Side-chain changes in a minibinder directed at FliL

The target is the flagellar protein FliL of Sphingomonas endophytica, possibly represented here by a single domain.

Target sequence: MLGAAGAFTAQIVQKYQSETAQAQTSFIPVGAITIPLVMPDGRLSTYINVTAELEVSDAEAAHVGAQLPLLLNAVNMQAFRAPLSRGPDGRLPRFREIHHLIETAAAATFGRAAVRRVVVTQIAPQ

Starting binder, 66 residues: EEIINSKKEIIIILAKKYPGLSPDELDRRAREIIKEQIAKLPPGTKVEMFEGDDGDELFIIYTPPN

Predicted complex (target, then binder):
């Protein structure tokens, strides 16, 4: 029976468990990723910090963990290549855009098969 | 300054870490993590909650300027 959390939290948990039911996976903390916010003209506006973890198969965990600096480089390059849009009222970029950036960098670094999921829990100013 | 926390993304990590917890327990723990982060911030910090994509709760935390 669903309690005070409501149906949405139960749906999130059920979907996640269903998607991982046959897989042995681990979350690898990437920690705080410093991402440049780049103006459309190519100029650096500021930096932000994004807290992320990668869900990878247990078989890939050691490799991915050892090569996290390659991911950080890929995130930096992707941020300059496809500058993030600021959110409404000139605030931080939309959560979805930052999540997508990190997903794209992870796929480029490790391949789409190695990283099952990118989780972004926090976006903060540097 | 703005800090954005995603409760949905925290719940996903907690569900892996604590596979036996109910959705209510996971939600409670996610909210506690966010509260602990707010408690470390300066007085005058304000928090708003926004509905994100797919009903996610985004906690937007406004700290006073330096």
């Amino acid at each position: 029976m669903l309690g005070a959390a409501g149906a949405f939290t139960a749906q999130i948990v059920q979907k996640y468990q269903s998607e991982t039911a046959q897989a042995q996976t681990s979350f690898i903390p990437v920690g705080a990723i410093t991402i440049p916010l780049v103006m459309p003209d190519g100029r650096l506006s500021t930096y932000i910090n994004v807290t992320a973890e990668l869900e990878v198969s247990d078989a890939e965990a050691a490799h991915v963990g050892a090569q996290l600096p390659l991911l950080l480089n890929a995130v930096n390059m992707q941020a300059f290549r496809a500058p993030l849009s600021r959110g409404p009222d000139g605030r931080l970029p939309r959560f979805r855009e930052i999540h997508h950036l990190i997903e794209t960098a992870a796929a480029a670094t490790f391949g789409r098969a190695a990283v099952r999921r990118v989780v972004v829990t926090q976006i903060a100013p540097q | 300054e703005e800090i954005i926390n995603s409760k949905k993304e925290i719940i996903i990590i907690l569900a892996k870490k604590y596979p036996g917890l109910s959705p209510d327990e996971l939600d409670r723990r996610a909210r506690e993590i966010i509260k602990e982060q707010i408690a470390k911030l300066p007085p005058g910090t304000k928090v708003e909650m926004f509905e994100g994509d797919d009903g996610d709760e985004l906690f937007i935390i406004y700290t006073p300027p330096n």

The site centres on an exposed target strand running from Val119 to Pro125, with Phe27 to one side and Leu92, Phe95 and Arg96 nearby. The binder pairs its first strand with this edge and sets its first helix alongside. All structures and binding outcomes here are predictions from modelled interfaces, not measurements. Each mutant is made from, and compared with, the best binder so far, called the working design.

1. With leucine in place of Ile4, isoleucine in place of Ser6, glutamine in place of Gly55 and lysine in place of Tyr62, the mutant is predicted to bind far less strongly. Binder residues 4 and 6 ordinarily form backbone hydrogen bonds with target Ile123 and Thr121. The mutant has no reliable placement, so disturbed strand pairing is only a possibility.

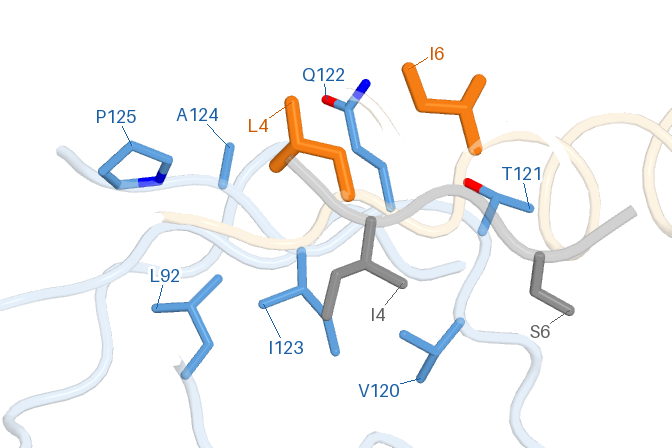
Leucine in place of Ile4 and isoleucine in place of Ser6, overlaid on the earlier pose near target Leu92, Thr121 and Ile123, with old side chains gray, new ones orange and target residues blue. The close-ups each come from a single predicted structure, whose polar contacts are dashed; a bond that most other predictions lack is treated as absent in the text.

2. With aspartate in place of Glu1, phenylalanine in place of Asn5, glutamate in place of Asp24 and valine in place of Leu58, the predicted hold loosens. Phenylalanine rests against target Gln122 but cannot reproduce asparagine's hydrogen bond. Binder residue 24 loses its bonds to the backbone of target Gly3 and Ala5, and binder Asp53 its salt bridge to target Arg96. These polar losses may add up.

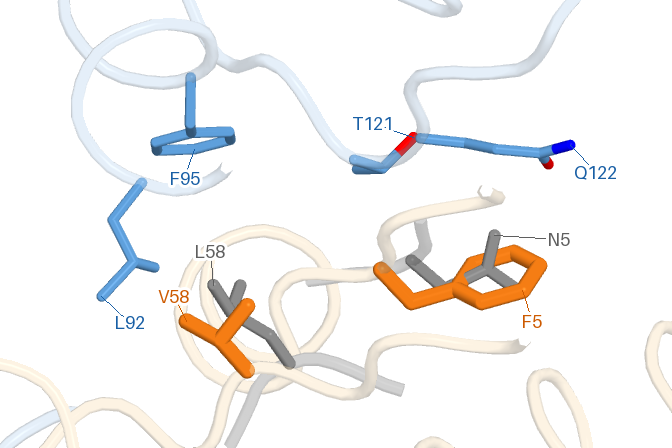
Phenylalanine in place of Asn5 and valine in place of Leu58, near target Gln122 and Phe95.

3. Predicted binding with leucine in place of Ile4, tyrosine in place of Ser6, glutamate in place of Lys16 and glutamine in place of Tyr62 trails far behind the working design. The strand pairing survives, but the binder shifts. The new Glu16 lies close to target Glu55, suggesting charge repulsion, and loses lysine's hydrogen bond to the backbone of target Thr25.

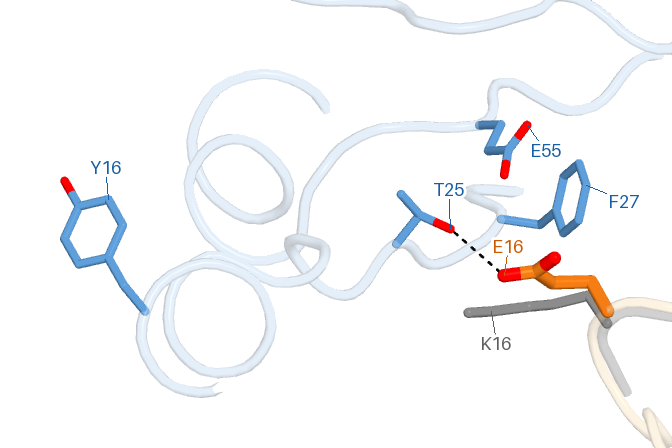
Glutamate in place of Lys16, among target Tyr16, Thr25, Phe27 and Glu55.

4. Phenylalanine in place of Glu2, with alanine in place of Leu58, appears highly unfavorable to predicted binding. The ring trades a salt bridge to target Arg91 for contact with target Leu92. Alanine gives up leucine's slight contact with target Phe95, and the bridge from binder Asp53 to target Arg96 disappears. Either change could be responsible.

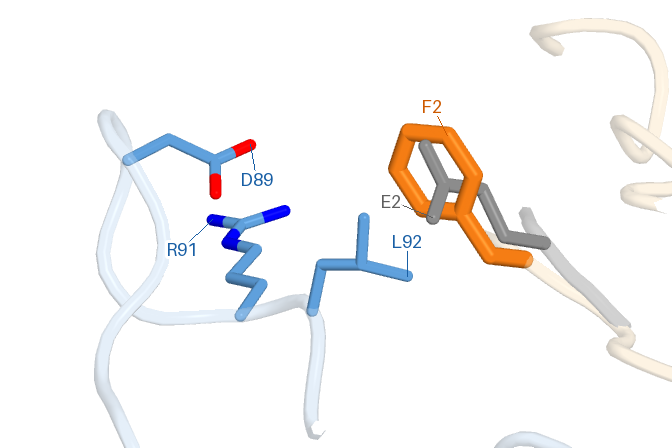
Phenylalanine in place of Glu2, beside target Asp89, Arg91 and Leu92.

5. In this binder, serine in place of Tyr18 and phenylalanine in place of Tyr62 greatly reduce predicted binding. No dependable complex emerges. Neither tyrosine has a persistent target contact, so the interface offers no explanation; one or both may support the binder's fold.

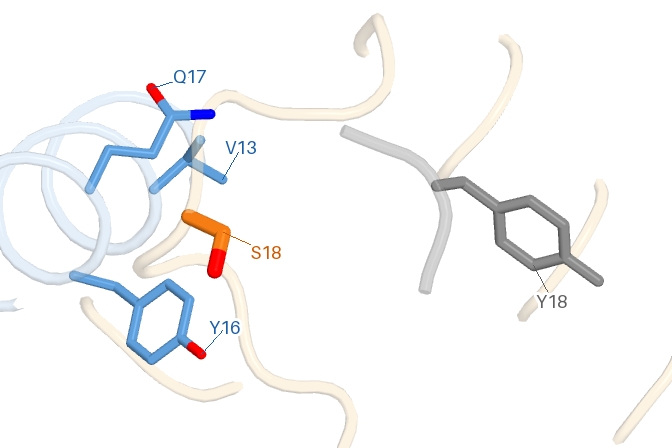
Serine in place of Tyr18, overlaid on the earlier pose near target Val13, Tyr16 and Gln17.

6. The mutant with tyrosine in place of Asn5 and leucine in place of Ile13 is predicted to bind more strongly. Tyrosine keeps a hydrogen bond to target Gln122 and adds packing against it. Leucine retains contact with target Phe27, Glu53 and Val119 and also reaches Thr121, while binder Ile12 moves from target Tyr16 to Phe27 and Arg117. Fuller coverage of the site plausibly explains the gain, and both changes enter the working design.

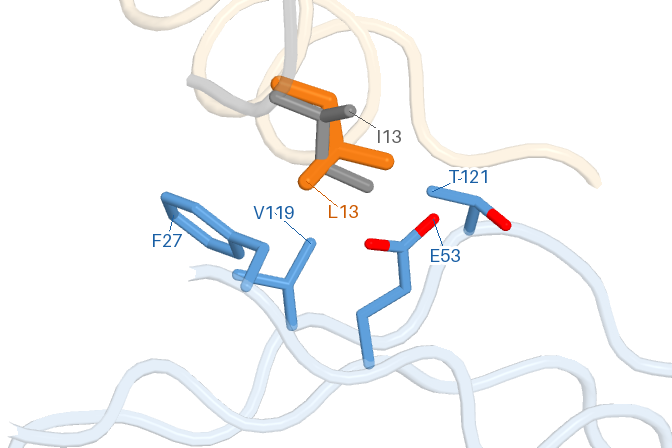
Leucine in place of Ile13, against target Phe27, Glu53, Val119 and Thr121.

7. With glutamine in place of Glu1, aspartate in place of Tyr5, alanine in place of Glu9 and methionine in place of Ile12, the predicted hold loosens sharply. The binder finds no trustworthy position. The changes remove the ring lying on target Gln122 and the glutamate bonded to target His99 and Val120, but their effects cannot be separated.

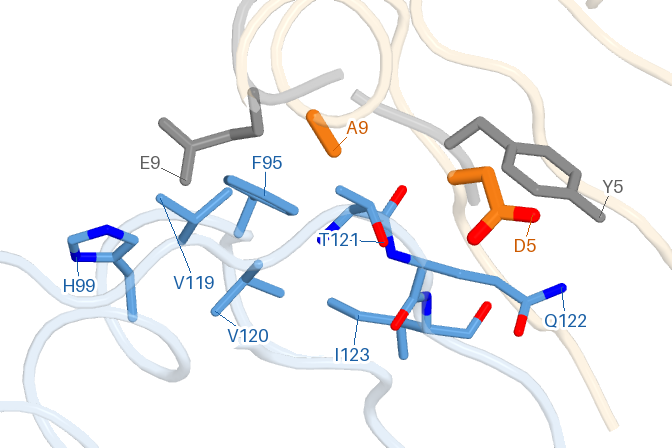
Alanine in place of Glu9 and aspartate in place of Tyr5, overlaid on the earlier pose near target His99, Val120 and Gln122.

8. Predicted binding with tyrosine in place of Glu9 and serine in place of Ile10 falls far short of the working design. Both binder positions face target Thr121, where a bulky ring might crowd the interface and serine offers less nonpolar surface. The placement is too uncertain to check either idea.

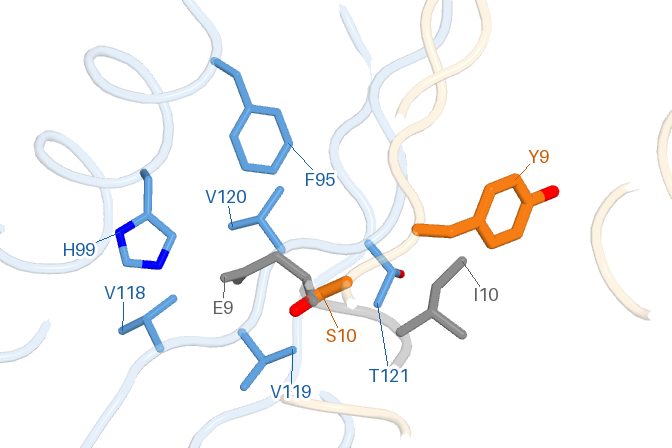
Tyrosine in place of Glu9 and serine in place of Ile10, overlaid on the earlier pose near target Phe95, Val119 and Thr121.

9. Threonine in place of Glu2, valine in place of Ile3, glycine in place of Glu9 and glutamate in place of Phe50 together appear favorable to predicted binding. Threonine exchanges the salt bridge to target Arg91 for contact with Leu92, and valine touches target Gln122 as well as Ala124. Glu50 only grazes target Arg94. Glycine abandons the hydrogen bonds of Glu9, which may not have repaid the cost of burying a charge. No single change can be credited, and all four join the working design.

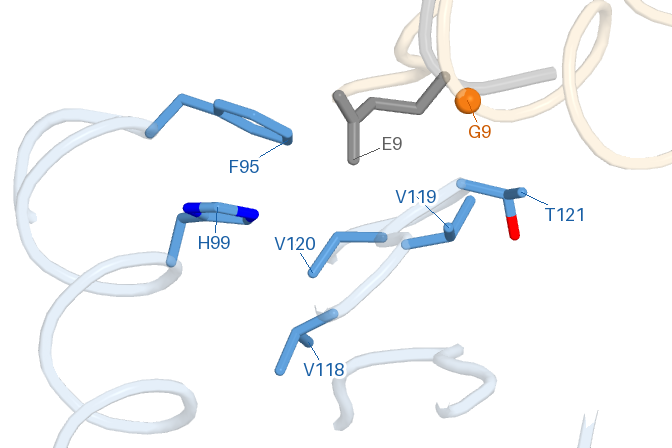
Glycine in place of Glu9, opposite target Phe95, His99 and Val118 through Thr121.

10. Leucine in place of Tyr5, arginine in place of Ser6, tyrosine in place of Lys16 and leucine in place of Asp53 reduce predicted binding. Arginine gains a hydrogen bond to the backbone of target Val120. That apparently fails to offset the lost hydrogen bonds to target Gln122 and Thr25 and the lost salt bridge to target Arg96.

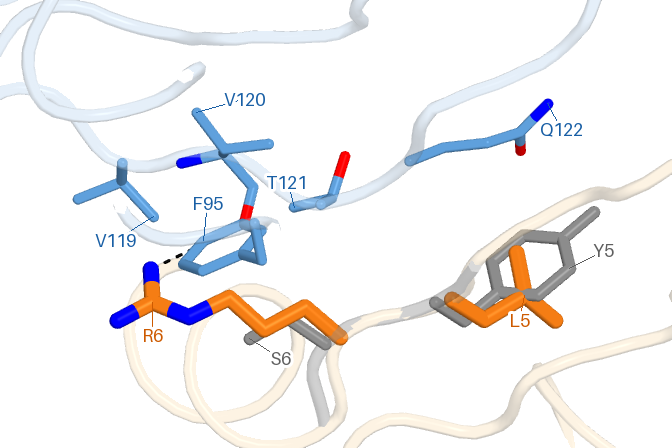
Arginine in place of Ser6 and leucine in place of Tyr5, near target Val120, Thr121 and Gln122, with the old binder overlaid on the new pose.

11. Given valine in place of Ile4, phenylalanine in place of Leu13, leucine in place of Lys16 and glutamate in place of Asp56, the mutant is expected to bind much less strongly. Its position on the target is unresolved. Phenylalanine may be too large for the space beside target Phe27 and Val119, and a leucine side chain cannot hydrogen-bond to target Thr25.

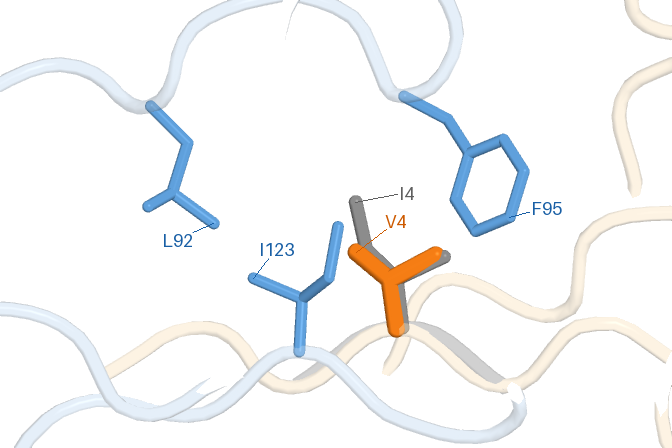
Valine in place of Ile4, overlaid on the earlier pose near target Leu92, Phe95 and Ile123.

12. With alanine in place of Glu1, arginine in place of Ser6, glutamate in place of Gly9 and alanine in place of Ile10, the modelled hold loosens greatly. No credible complex forms. Earlier complexes accommodate Glu9 and Arg6 separately, so the cause may be their combination or the shortening of side chains that meet target Pro125 and Thr121.

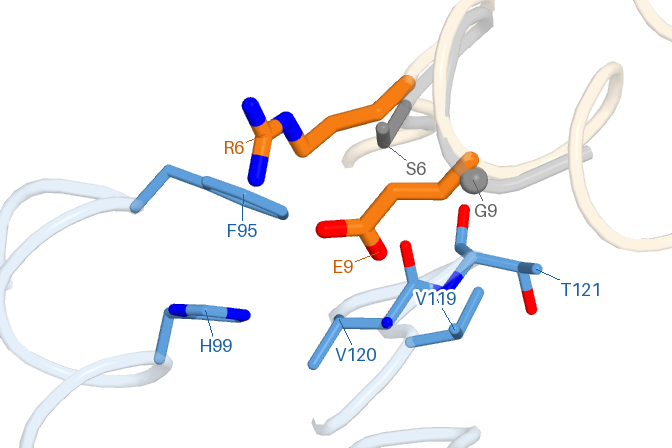
Glutamate in place of Gly9 and arginine in place of Ser6, overlaid on the earlier pose near target Phe95, His99 and Val120.

13. Computed binding with aspartate in place of Glu1, valine in place of Ile4, arginine in place of Tyr5 and asparagine in place of Asp53 lags far behind the working design. Arginine preserves the contacts with target Gln122, but the shorter valine leaves target Leu92, and neutral asparagine cannot form a salt bridge with target Arg96. The binder shifts, and its Ile12 loses target Phe27 and Arg117.

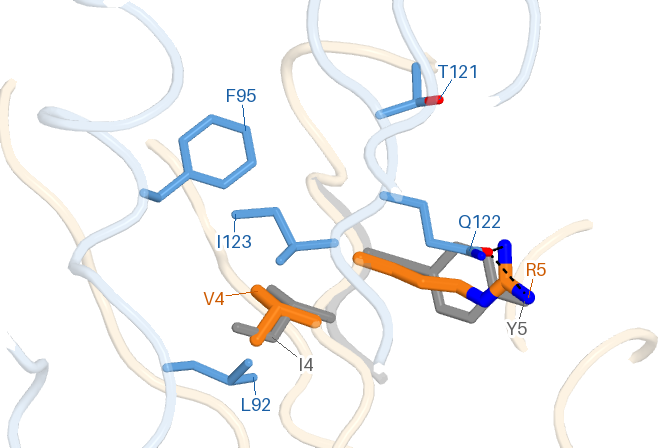
Valine in place of Ile4 and arginine in place of Tyr5, near target Leu92, Gln122 and Ile123, with the old binder overlaid on the new pose.

14. Arginine in place of Ala15, with leucine in place of Gly52, seems largely inconsequential for predicted binding. Arginine makes no lasting target contact, and leucine merely brushes target Phe95. Binder Glu50 gains a salt bridge to target Arg86 and binder Ile4 moves from target Leu92 to Pro93, without evident net benefit. The working design is retained.

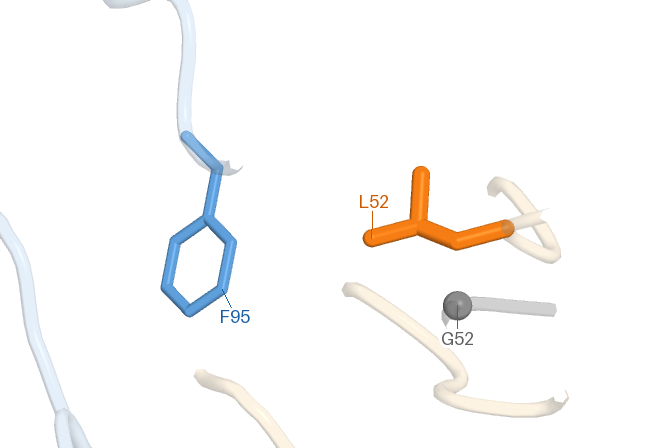
Leucine in place of Gly52, beside target Phe95.

15. Histidine in place of Tyr5 and methionine in place of Leu58 sharply reduce predicted binding. Histidine lies against target Gln122 without a hydrogen bond, and methionine gives up leucine's packing with target Phe95. The binder shifts, taking its Ile12 away from target Arg117 and Val119, so the loss may extend well beyond the changed positions.

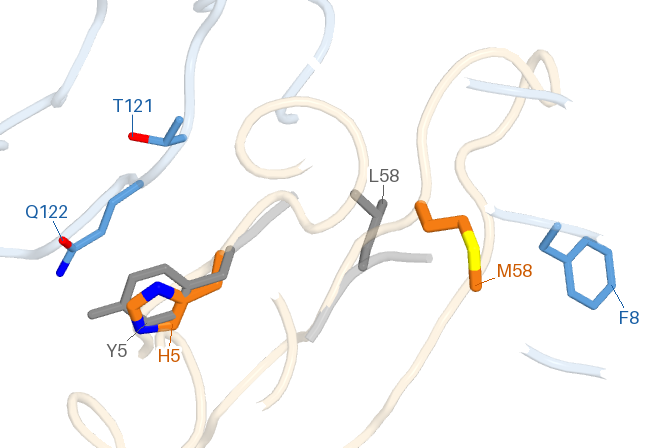
Histidine in place of Tyr5 and methionine in place of Leu58, near target Gln122 and Phe8, with the old binder overlaid on the new pose.

16. The mutant with isoleucine in place of Val3 and tryptophan in place of Tyr5 is predicted to bind about as strongly as the working design, which is kept. Isoleucine makes the same contacts as valine, with target Gln122 and Ala124. Tryptophan covers target Gln122 without hydrogen-bonding to it, suggesting that this bond is dispensable when a large ring supplies the packing.

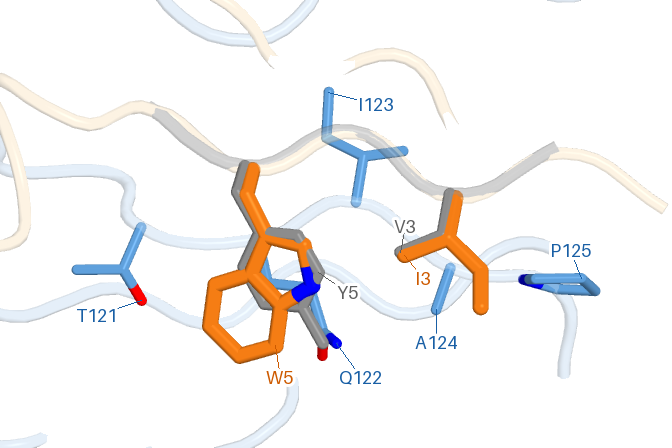
Isoleucine in place of Val3 and tryptophan in place of Tyr5, along target Thr121 through Pro125.

17. With serine in place of Gly9, phenylalanine in place of Leu13, arginine in place of Lys16 and lysine in place of Leu58, the predicted hold weakens drastically. As in the earlier mutant carrying Phe13, no reliable placement is found. Crowding near target Phe27 is again possible, as is a poor match between charged lysine and the ring of target Phe95.

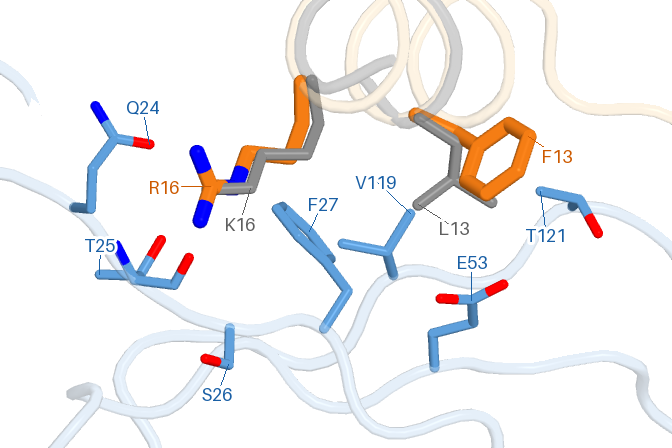
Arginine in place of Lys16 and phenylalanine in place of Leu13, overlaid on the earlier pose near target Thr25, Phe27 and Val119.

18. Predicted binding with aspartate in place of Glu1, leucine in place of Ile4, and proline in place of both Ser6 and Leu58 is far below that of the working design. Proline has no backbone amide hydrogen and suits strands poorly. Binder residue 6 loses its backbone bond to target Thr121, and residue 58 leaves target Phe95. The binder shifts, and the salt bridge to target Arg96 breaks.

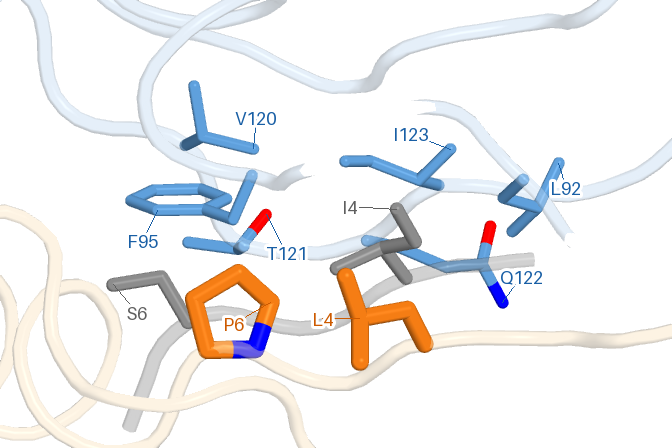
Leucine in place of Ile4 and proline in place of Ser6, near target Leu92, Phe95, Thr121 and Ile123, with the old binder overlaid on the new pose.

The best design overall is mutant 9, which carries the changes of mutant 6 as well as its own. Its interface is modelled with confidence, and it is predicted to bind far better than the starting binder.

Final binder: ETVIYSKKGIIILLAKKYPGLSPDELDRRAREIIKEQIAKLPPGTKVEMEEGDDGDELFIIYTPPN

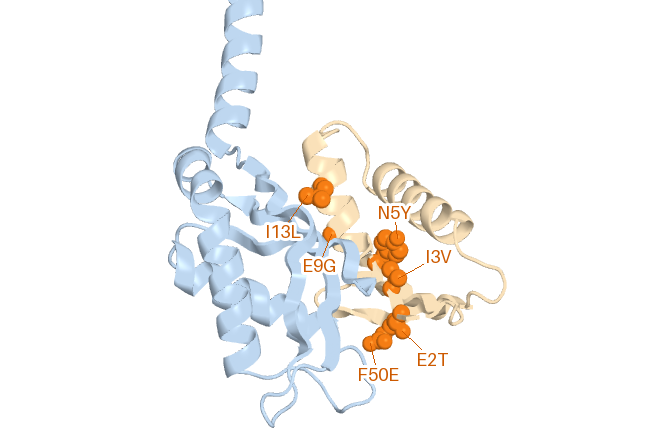
The final complex, with the target pale blue, the binder pale orange and side chains that differ from the start shown as orange spheres.

Because every mutant combines changes, preferences at single positions remain inferences. The predictions favor a binder strand paired through residues 4 and 6 with target Ile123 and Thr121, keeping isoleucine at 4 to reach target Leu92 and a small serine at 6. They favor valine or isoleucine at 3, and tyrosine or tryptophan at 5 over target Gln122.

In the binder's helix, the preferred arrangement has aliphatic Ile10, Ile12 and Leu13 covering the target surface formed by Thr121, Val119 and Phe27, with Lys16 hydrogen-bonded to the backbone of target Thr25. Glycine serves at 9, although smallness alone is no guarantee, since the mutants with alanine or serine there fare poorly. Elsewhere the models favor binder Leu58 against target Phe95 and binder Asp53 paired with target Arg96. They argue against proline in the binder's strands, phenylalanine at 13, a negative charge at 16 near target Glu55, and replacing Leu58 or Asp53.